The target was an acyl carrier protein from Streptosporangiales.

Target sequence: MSDKEIFEELRSIYAHLLAVDPATLTMDTDLRRDLEVDSLDLAEVARAAEERFGCSLDFDLAIRLRTVADAVALVRAAADRDLPVRAG

Starting minibinder: SIEAYERFVERFFREYWEDLKEGARRAIEQLGMPEQDPEELVREVKSDEEFRRKVVERLHERGRDEEDAAVIVYAAVLYKVHDMLEERKRQ

A model of the two together, with the target as the first chain:
């Protein structure tokens, strides 16, 4: 998947789980400061990303992310390692 | 029920205690804060009633089974530990 495709999927996840307008989300959006989310919200988003992309995320790395772009890069690295089978 | 998730969260801290301490230890190492005690950090999260109430309410709202709930609560505790460490670093 391309970075743009990963971004679109993450934007969908964030909008759905965090009840934010997807049009306001960009690659530069700060996951903690711009979205007013807490630790539980971040944990749920991380789990949803694992389910959506069929990959295993390293939560030690996920916790250190700052922006949506960082999240895209993390998912891409994880997906390249865990090649999806029949990704929906 | 809310009560079932309350019991689950109580059981979770007991059953995953060693895993939570190990996760906290890794966070301490990553942030370069070797003076911090992983057990004390996890104990503080366990004792945070507001955090526990939010977790119980969210699990109940979402209707998570216990296997998924364990993954989510584990991650939430580690995110919280990380936030606590960052706050201490700024002070």
């Amino acid at each position: 998947m391309s970075d743009k495709e990963i971004f679109e999927e993450l934007r969908s996840i964030y909008a759905h789980l965090l009840a934010v307008d997807p049009a306001t989300l960009t690659m530069d959006t700060d996951l903690r400061r711009d979205l007013e989310v807490d630790s539980l919200d971040l944990a749920e988003v991380a789990r949803a990303a694992e389910e959506r992309f069929g990959c295993s995320l390293d939560f030690d790395l996920a916790i250190r992310l700052r922006t949506v772009a960082d999240a895209v890069a993390l998912v891409r690295a994880a997906a390249d390692r865990d090649l999806p089978v029949r990704a929906g | 029920s809310i009560e079932a998730y309350e019991r689950f969260v109580e059981r979770f801290f007991r059953e995953y205690w060693e895993d939570l301490k190990e996760g906290a230890r890794r966070a301490i190492e990553q942030l370069g804060m070797p003076e911090q005690d992983p057990e004390e950090l996890v104990r503080e999260v366990k004792s945070d009633e507001e955090f526990r109430r939010k977790v119980v309410e969210r699990l109940h709202e979402r209707g998570r089974d216990e296997e998924d709930a364990a993954v989510i609560v584990y991650a939430a505790v580690l995110y919280k530990v990380h936030d606590m460490l960052e706050e201490r670093k700024r002070q």

Every structure and effect described here was predicted, and none was measured.

## Design 1: position 79

Mutating binder tyrosine 79 to lysine gave far lower predicted affinity than the starting design, which served as the template. The tyrosine, on helix 4, had rested against target Arg32, Ser39, Leu42, Ala43, Ala62 and Ile63, whereas the mutant could not be placed reliably. A flexible, charged chain was probably a poor substitute for a ring on this largely nonpolar patch.

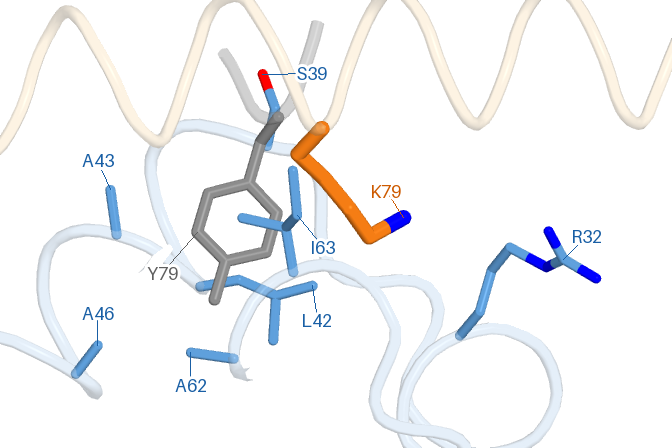
Tyrosine 79 to lysine near target Leu42, Ala43 and Ile63, with the old side chain gray, the new one orange and target residues blue. Only one of the repeated predictions is pictured each time, with dashes for its possible hydrogen bonds; the text counts only contacts that most of the models share.

## Design 2: position 26

Changing arginine 26 to lysine left predicted affinity about the same, and the template was retained. Both side chains formed a salt bridge from helix 1 to target Asp60, suggesting that either positive group could serve.

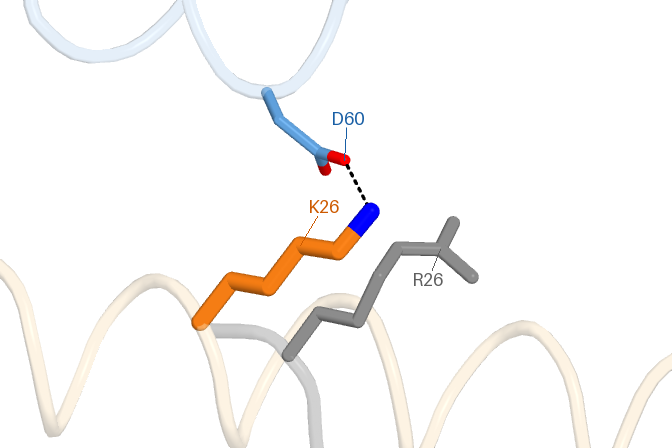
Arginine 26 to lysine, with target Asp60.

## Design 3: position 68

With aspartate 68 changed to histidine, the binder underperformed the template in silico. The aspartate had paired with target Arg47 while lying near the like charge of Glu51. Histidine may have suited this mixed surface poorly, but its contacts were uncertain because no dependable binding mode emerged.

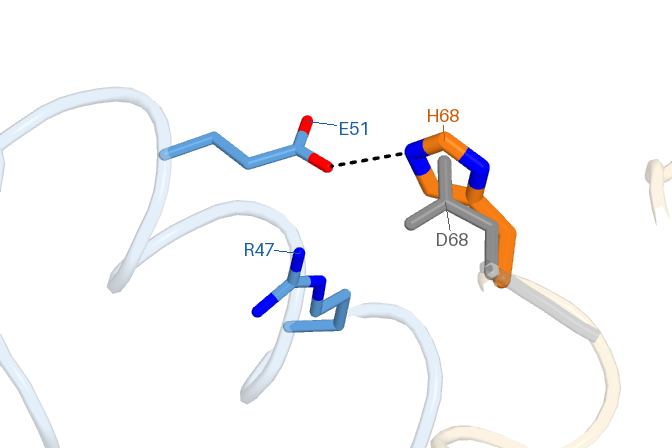
Aspartate 68 to histidine, with target Arg47 and Glu51.

## Design 4: positions 26, 62 and 76

Combining arginine 26 to phenylalanine, arginine 62 to lysine and alanine 76 to leucine lowered predicted affinity sharply. In the template, the arginines had formed salt bridges with target Asp60 and Glu44, respectively, and the alanine had sat against target Leu40. The mutant had no well-defined placement. Lost charge pairing or crowding by leucine could have contributed, but the effects were inseparable.

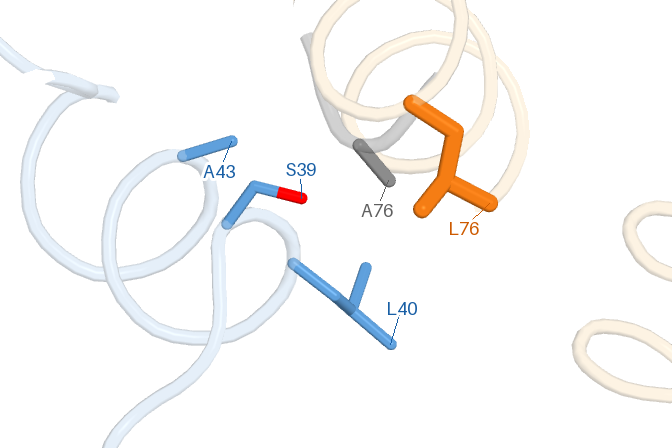
Alanine 76 to leucine, with target Ser39, Leu40 and Ala43.

## Design 5: position 79

The mutation of tyrosine 79 to glutamate underperformed the template by a wide margin in silico. As with lysine, the packing around target Leu42 and Ile63 gave way to an uncertain complex. Since opposite charges fared alike, the site probably depended on a large, neutral side chain.

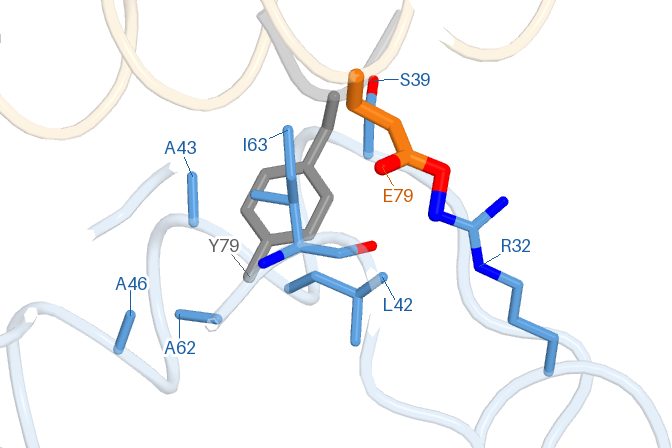
Tyrosine 79 to glutamate, with target Arg32, Leu42, Ala43 and Ile63.

## Design 6: positions 30, 64 and 72

Glutamine 30 to histidine, binder arginine 64 to histidine and isoleucine 72 to glutamate together gave lower predicted affinity. The original glutamine and arginine had only grazed the target, but Ile72 had lain against its Glu44 and Arg47. A new carboxylate beside Glu44 might have been repelled, although the mutant could not be positioned with confidence and no mutation was tested alone.

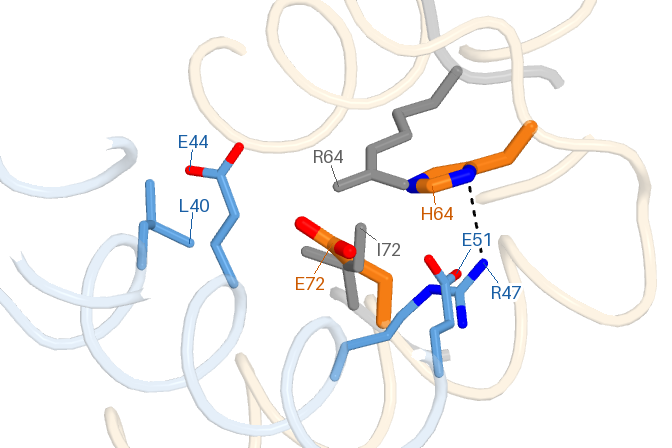
Isoleucine 72 to glutamate and arginine 64 to histidine, with target Glu44, Arg47 and Glu51.

## Design 7: position 27

Changing alanine 27 to isoleucine raised predicted affinity, and this design became the template. Alanine had made no persistent contact, whereas isoleucine reached from helix 1 to target Ile63, plausibly burying more nonpolar surface. Hydrogen bonding to target Ser39 also shifted, from binder Lys80 and Asp83 to the backbone of Ala76.

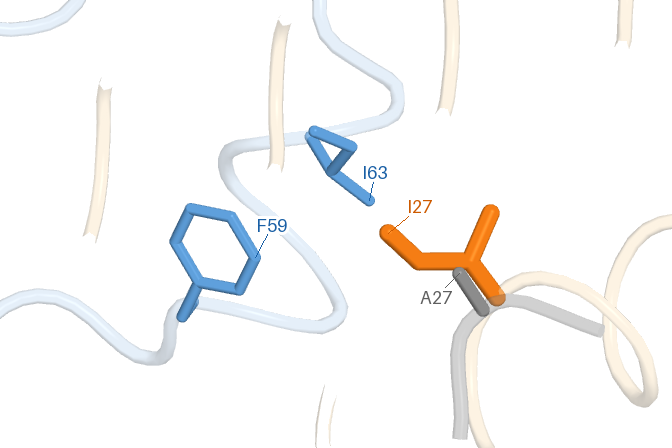
Alanine 27 to isoleucine, with target Phe59 and Ile63.

## Design 8: positions 62, 68 and 71

A design carrying arginine 62 to histidine, aspartate 68 to histidine and valine 71 to alanine greatly underperformed the new template in silico. The histidines gave up the salt bridges to target Glu44 and Arg47, while position 71 only brushed Arg47 before and after. Binder Val55 also lost its packing with target Leu40, as did Ile72 with Arg47. The cost may have been spread across these losses.

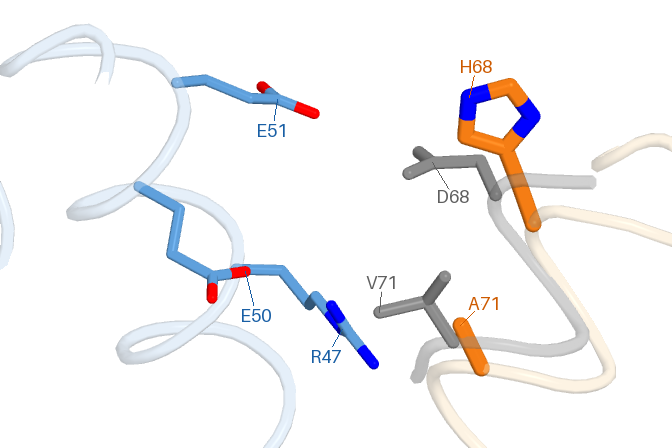
Aspartate 68 to histidine and valine 71 to alanine, with target Arg47, Glu50 and Glu51.

## Design 9: position 80

Mutating lysine 80 to tyrosine made no appreciable difference in silico, and lysine was kept. Each had only a glancing contact with target Ser39, so this side chain appeared to contribute little to recognition.

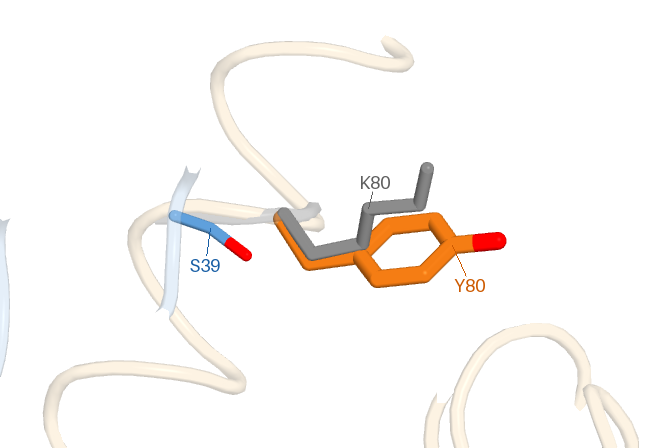
Lysine 80 to tyrosine, with target Ser39.

## Design 10: position 64

When binder arginine 64 was changed to tyrosine, the design outperformed the template in silico and replaced it. From its loop, arginine had merely skimmed target Glu44 and Glu51. Tyrosine lay against Glu44 and hydrogen-bonded to it, a dual role suited to a ring tipped with a hydroxyl. Binder Arg62 gained packing with Glu44 and a hydrogen bond to the backbone of target Leu17, while Val71 settled against target Arg47.

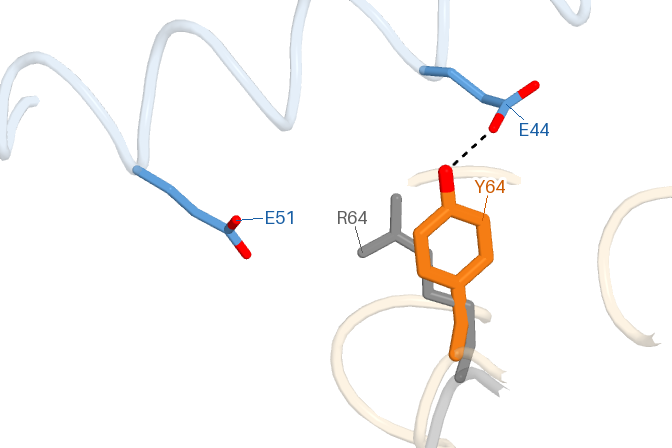
Arginine 64 to tyrosine, with target Glu44 and Glu51.

## Design 11: position 12

The mutation of phenylalanine 12 to isoleucine gave higher predicted affinity and was carried forward. Neither residue, on helix 1, touched the target consistently, and binder Arg62 lost its packing with target Glu44. The contacts did not explain the gain.

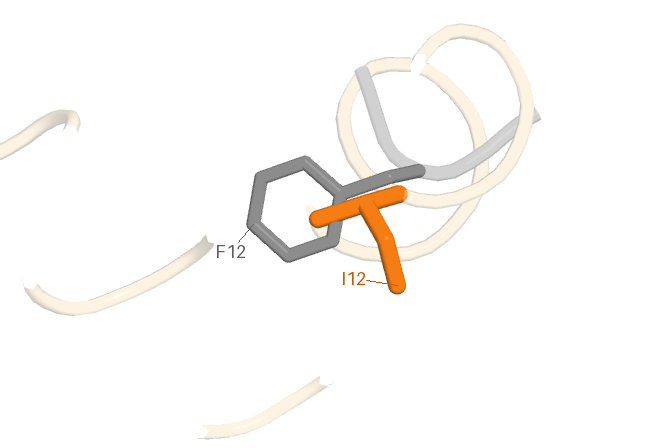
Phenylalanine 12 to isoleucine, with no target residue close enough to show.

## Design 12: positions 8, 68 and 75

Together, phenylalanine 8 to leucine, aspartate 68 to threonine and alanine 75 to methionine outperformed the template in silico, and all were adopted. Position 8 remained out of steady contact. Threonine exchanged the salt bridge with target Arg47 for a hydrogen bond to Glu51, removing a close approach of like charges. Methionine kept alanine's contact with target Ala43 and extended to Phe59.

Elsewhere, binder Gln30 came to rest on target Arg64, and Tyr79 hydrogen-bonded to the backbone of target Ala62. Reduced repulsion and fuller nonpolar packing were both plausible causes, but no single mutation could be credited.

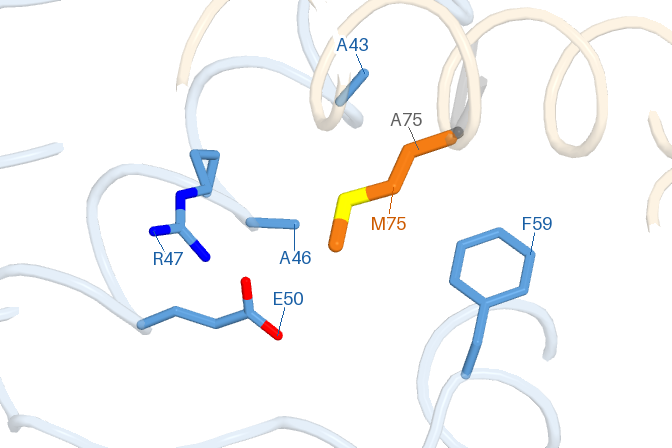
Alanine 75 to methionine, with target Ala43, Ala46 and Phe59.

## Design 13: position 30

After glutamine 30 was changed to glycine, predicted affinity was essentially unchanged, and the template stood. Glycine lacked the hydrogen bond to the backbone of target Asp60 and the packing against target Arg64. These contacts apparently added little, as can happen when water is an equally good partner for a polar group.

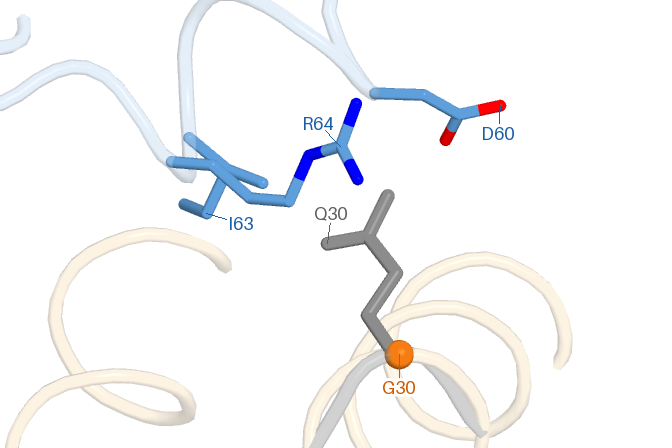
Glutamine 30 to glycine, with target Asp60, Ile63 and Arg64.

## Design 14: position 62

Changing arginine 62 to leucine left predicted affinity far below the template's. From helix 3, arginine had paired with target Glu44, leaned on Leu17 and hydrogen-bonded to that residue's backbone. Leucine scarcely reached Glu44, and a new hydrogen bond from binder Asp83 to target Ser39 did not compensate. The site seemed to need arginine's reach and charged, hydrogen-bonding tip.

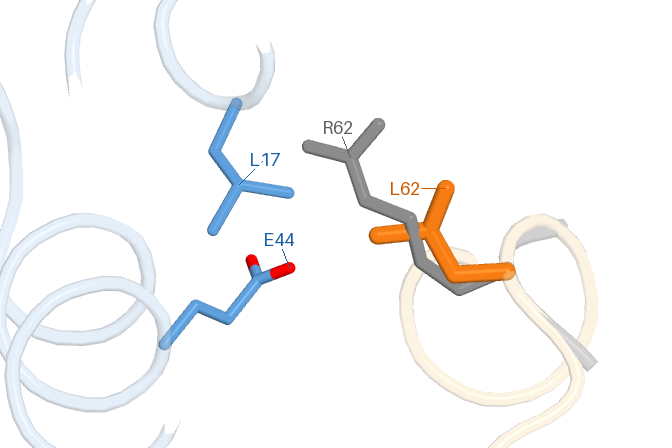
Arginine 62 to leucine, with target Leu17 and Glu44.

## Design 15: position 64

The design with tyrosine 64 changed to alanine underperformed in silico. Alanine lost the hydrogen bond and packing with target Glu44. Binder Arg62 and Gln30 also lost their hydrogen bonds to the target backbone, and Tyr74 replaced Leu78 against target Phe59. The loop tyrosine may therefore have supported contacts beyond its own.

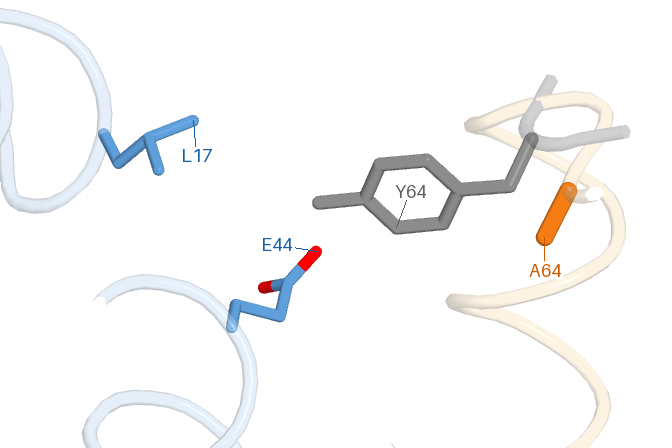
Tyrosine 64 to alanine, with target Leu17 and Glu44.

## Design 16: position 64

Returning tyrosine 64 to arginine gave much lower predicted affinity, so tyrosine stayed. Arginine formed a salt bridge with target Glu44 in place of the ring's packing and hydrogen bond. With binder Arg58 and Arg62 already paired to that glutamate, more positive charge may have been redundant or repulsive.

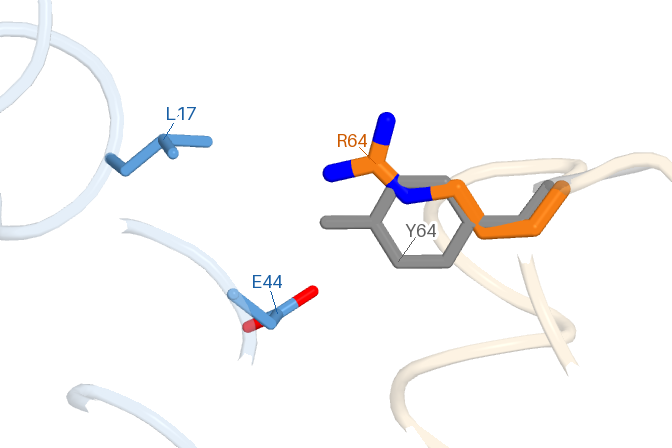
Tyrosine 64 to arginine, with target Leu17 and Glu44.

## Design 17: position 76

The mutation of alanine 76 to threonine roughly matched the template in silico and was not adopted. Threonine kept the contact with target Leu40 and added Ser39, while binder Val55 lost its hold on Leu40. The gain and loss may have offset each other.

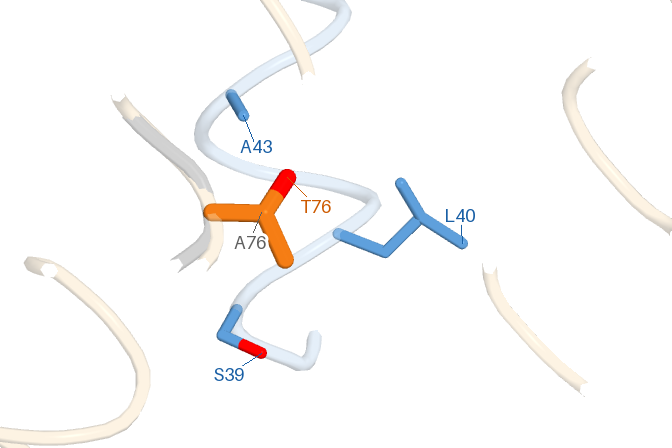
Alanine 76 to threonine, with target Ser39, Leu40 and Ala43.

## Design 18: positions 27, 78 and 83

Isoleucine 27 to threonine, leucine 78 to alanine and aspartate 83 to serine jointly lowered predicted affinity. Position 27 lost its contact with target Ile63, position 78 switched from target Phe59 to Ile63, and the salt bridge to target Arg32 disappeared. Binder Gln30, Tyr74 and Tyr79 also rearranged their contacts. Reduced nonpolar coverage and the missing charge pair were likely contributors, in unknown proportions.

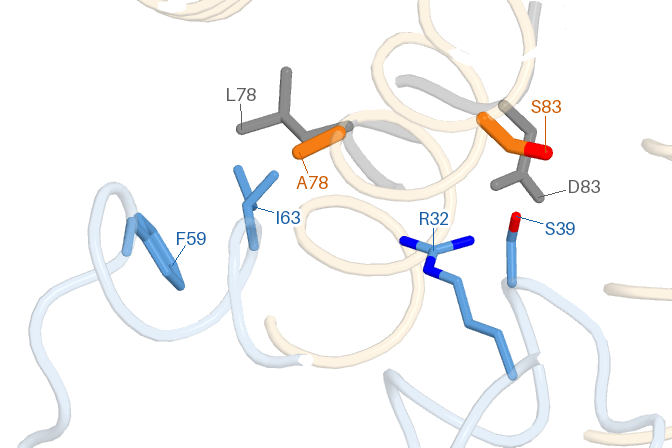
Aspartate 83 to serine and leucine 78 to alanine, with target Arg32, Ser39, Phe59 and Ile63.

## The final binder

Design 12 was the best overall, with far higher predicted affinity than the start. It differed from the starting binder by carrying Leu8, Ile12, Ile27, Tyr64, Thr68 and Met75.

Final sequence: SIEAYERLVERIFREYWEDLKEGARRIIEQLGMPEQDPEELVREVKSDEEFRRKVVERLHERGYDEETAAVIVYMAVLYKVHDMLEERKRQ

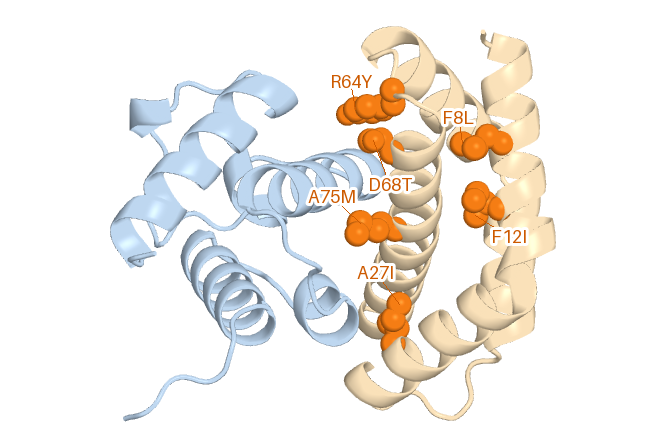
The final complex, with the target pale blue, the binder pale orange and side chains that differ from the start as orange spheres.

The predictions favored substantial, uncharged side chains over target Leu42, Ala43, Phe59 and Ile63. Binder Tyr79 was central and Ile27 extended the coverage. Met75 and Leu78 also took part, though neither was tested alone. Beside target Leu40, position 76 accepted a small alanine or threonine.

Around target Glu44, the favored arrangement was arginine at binder position 62 with tyrosine at 64. Other modelled salt bridges joined binder Lys54, Arg58 and Asp83 to target Asp38, Asp41 and Arg32, respectively, and either arginine or lysine at 26 served target Asp60. Neutral Thr68 faced target Glu51 in the best combination, while positions 30 and 80 tolerated the single changes tried.

The predictions argued against a charge at position 79, leucine at 62, histidine at 68, and alanine or arginine at 64, even when that arginine added a salt bridge.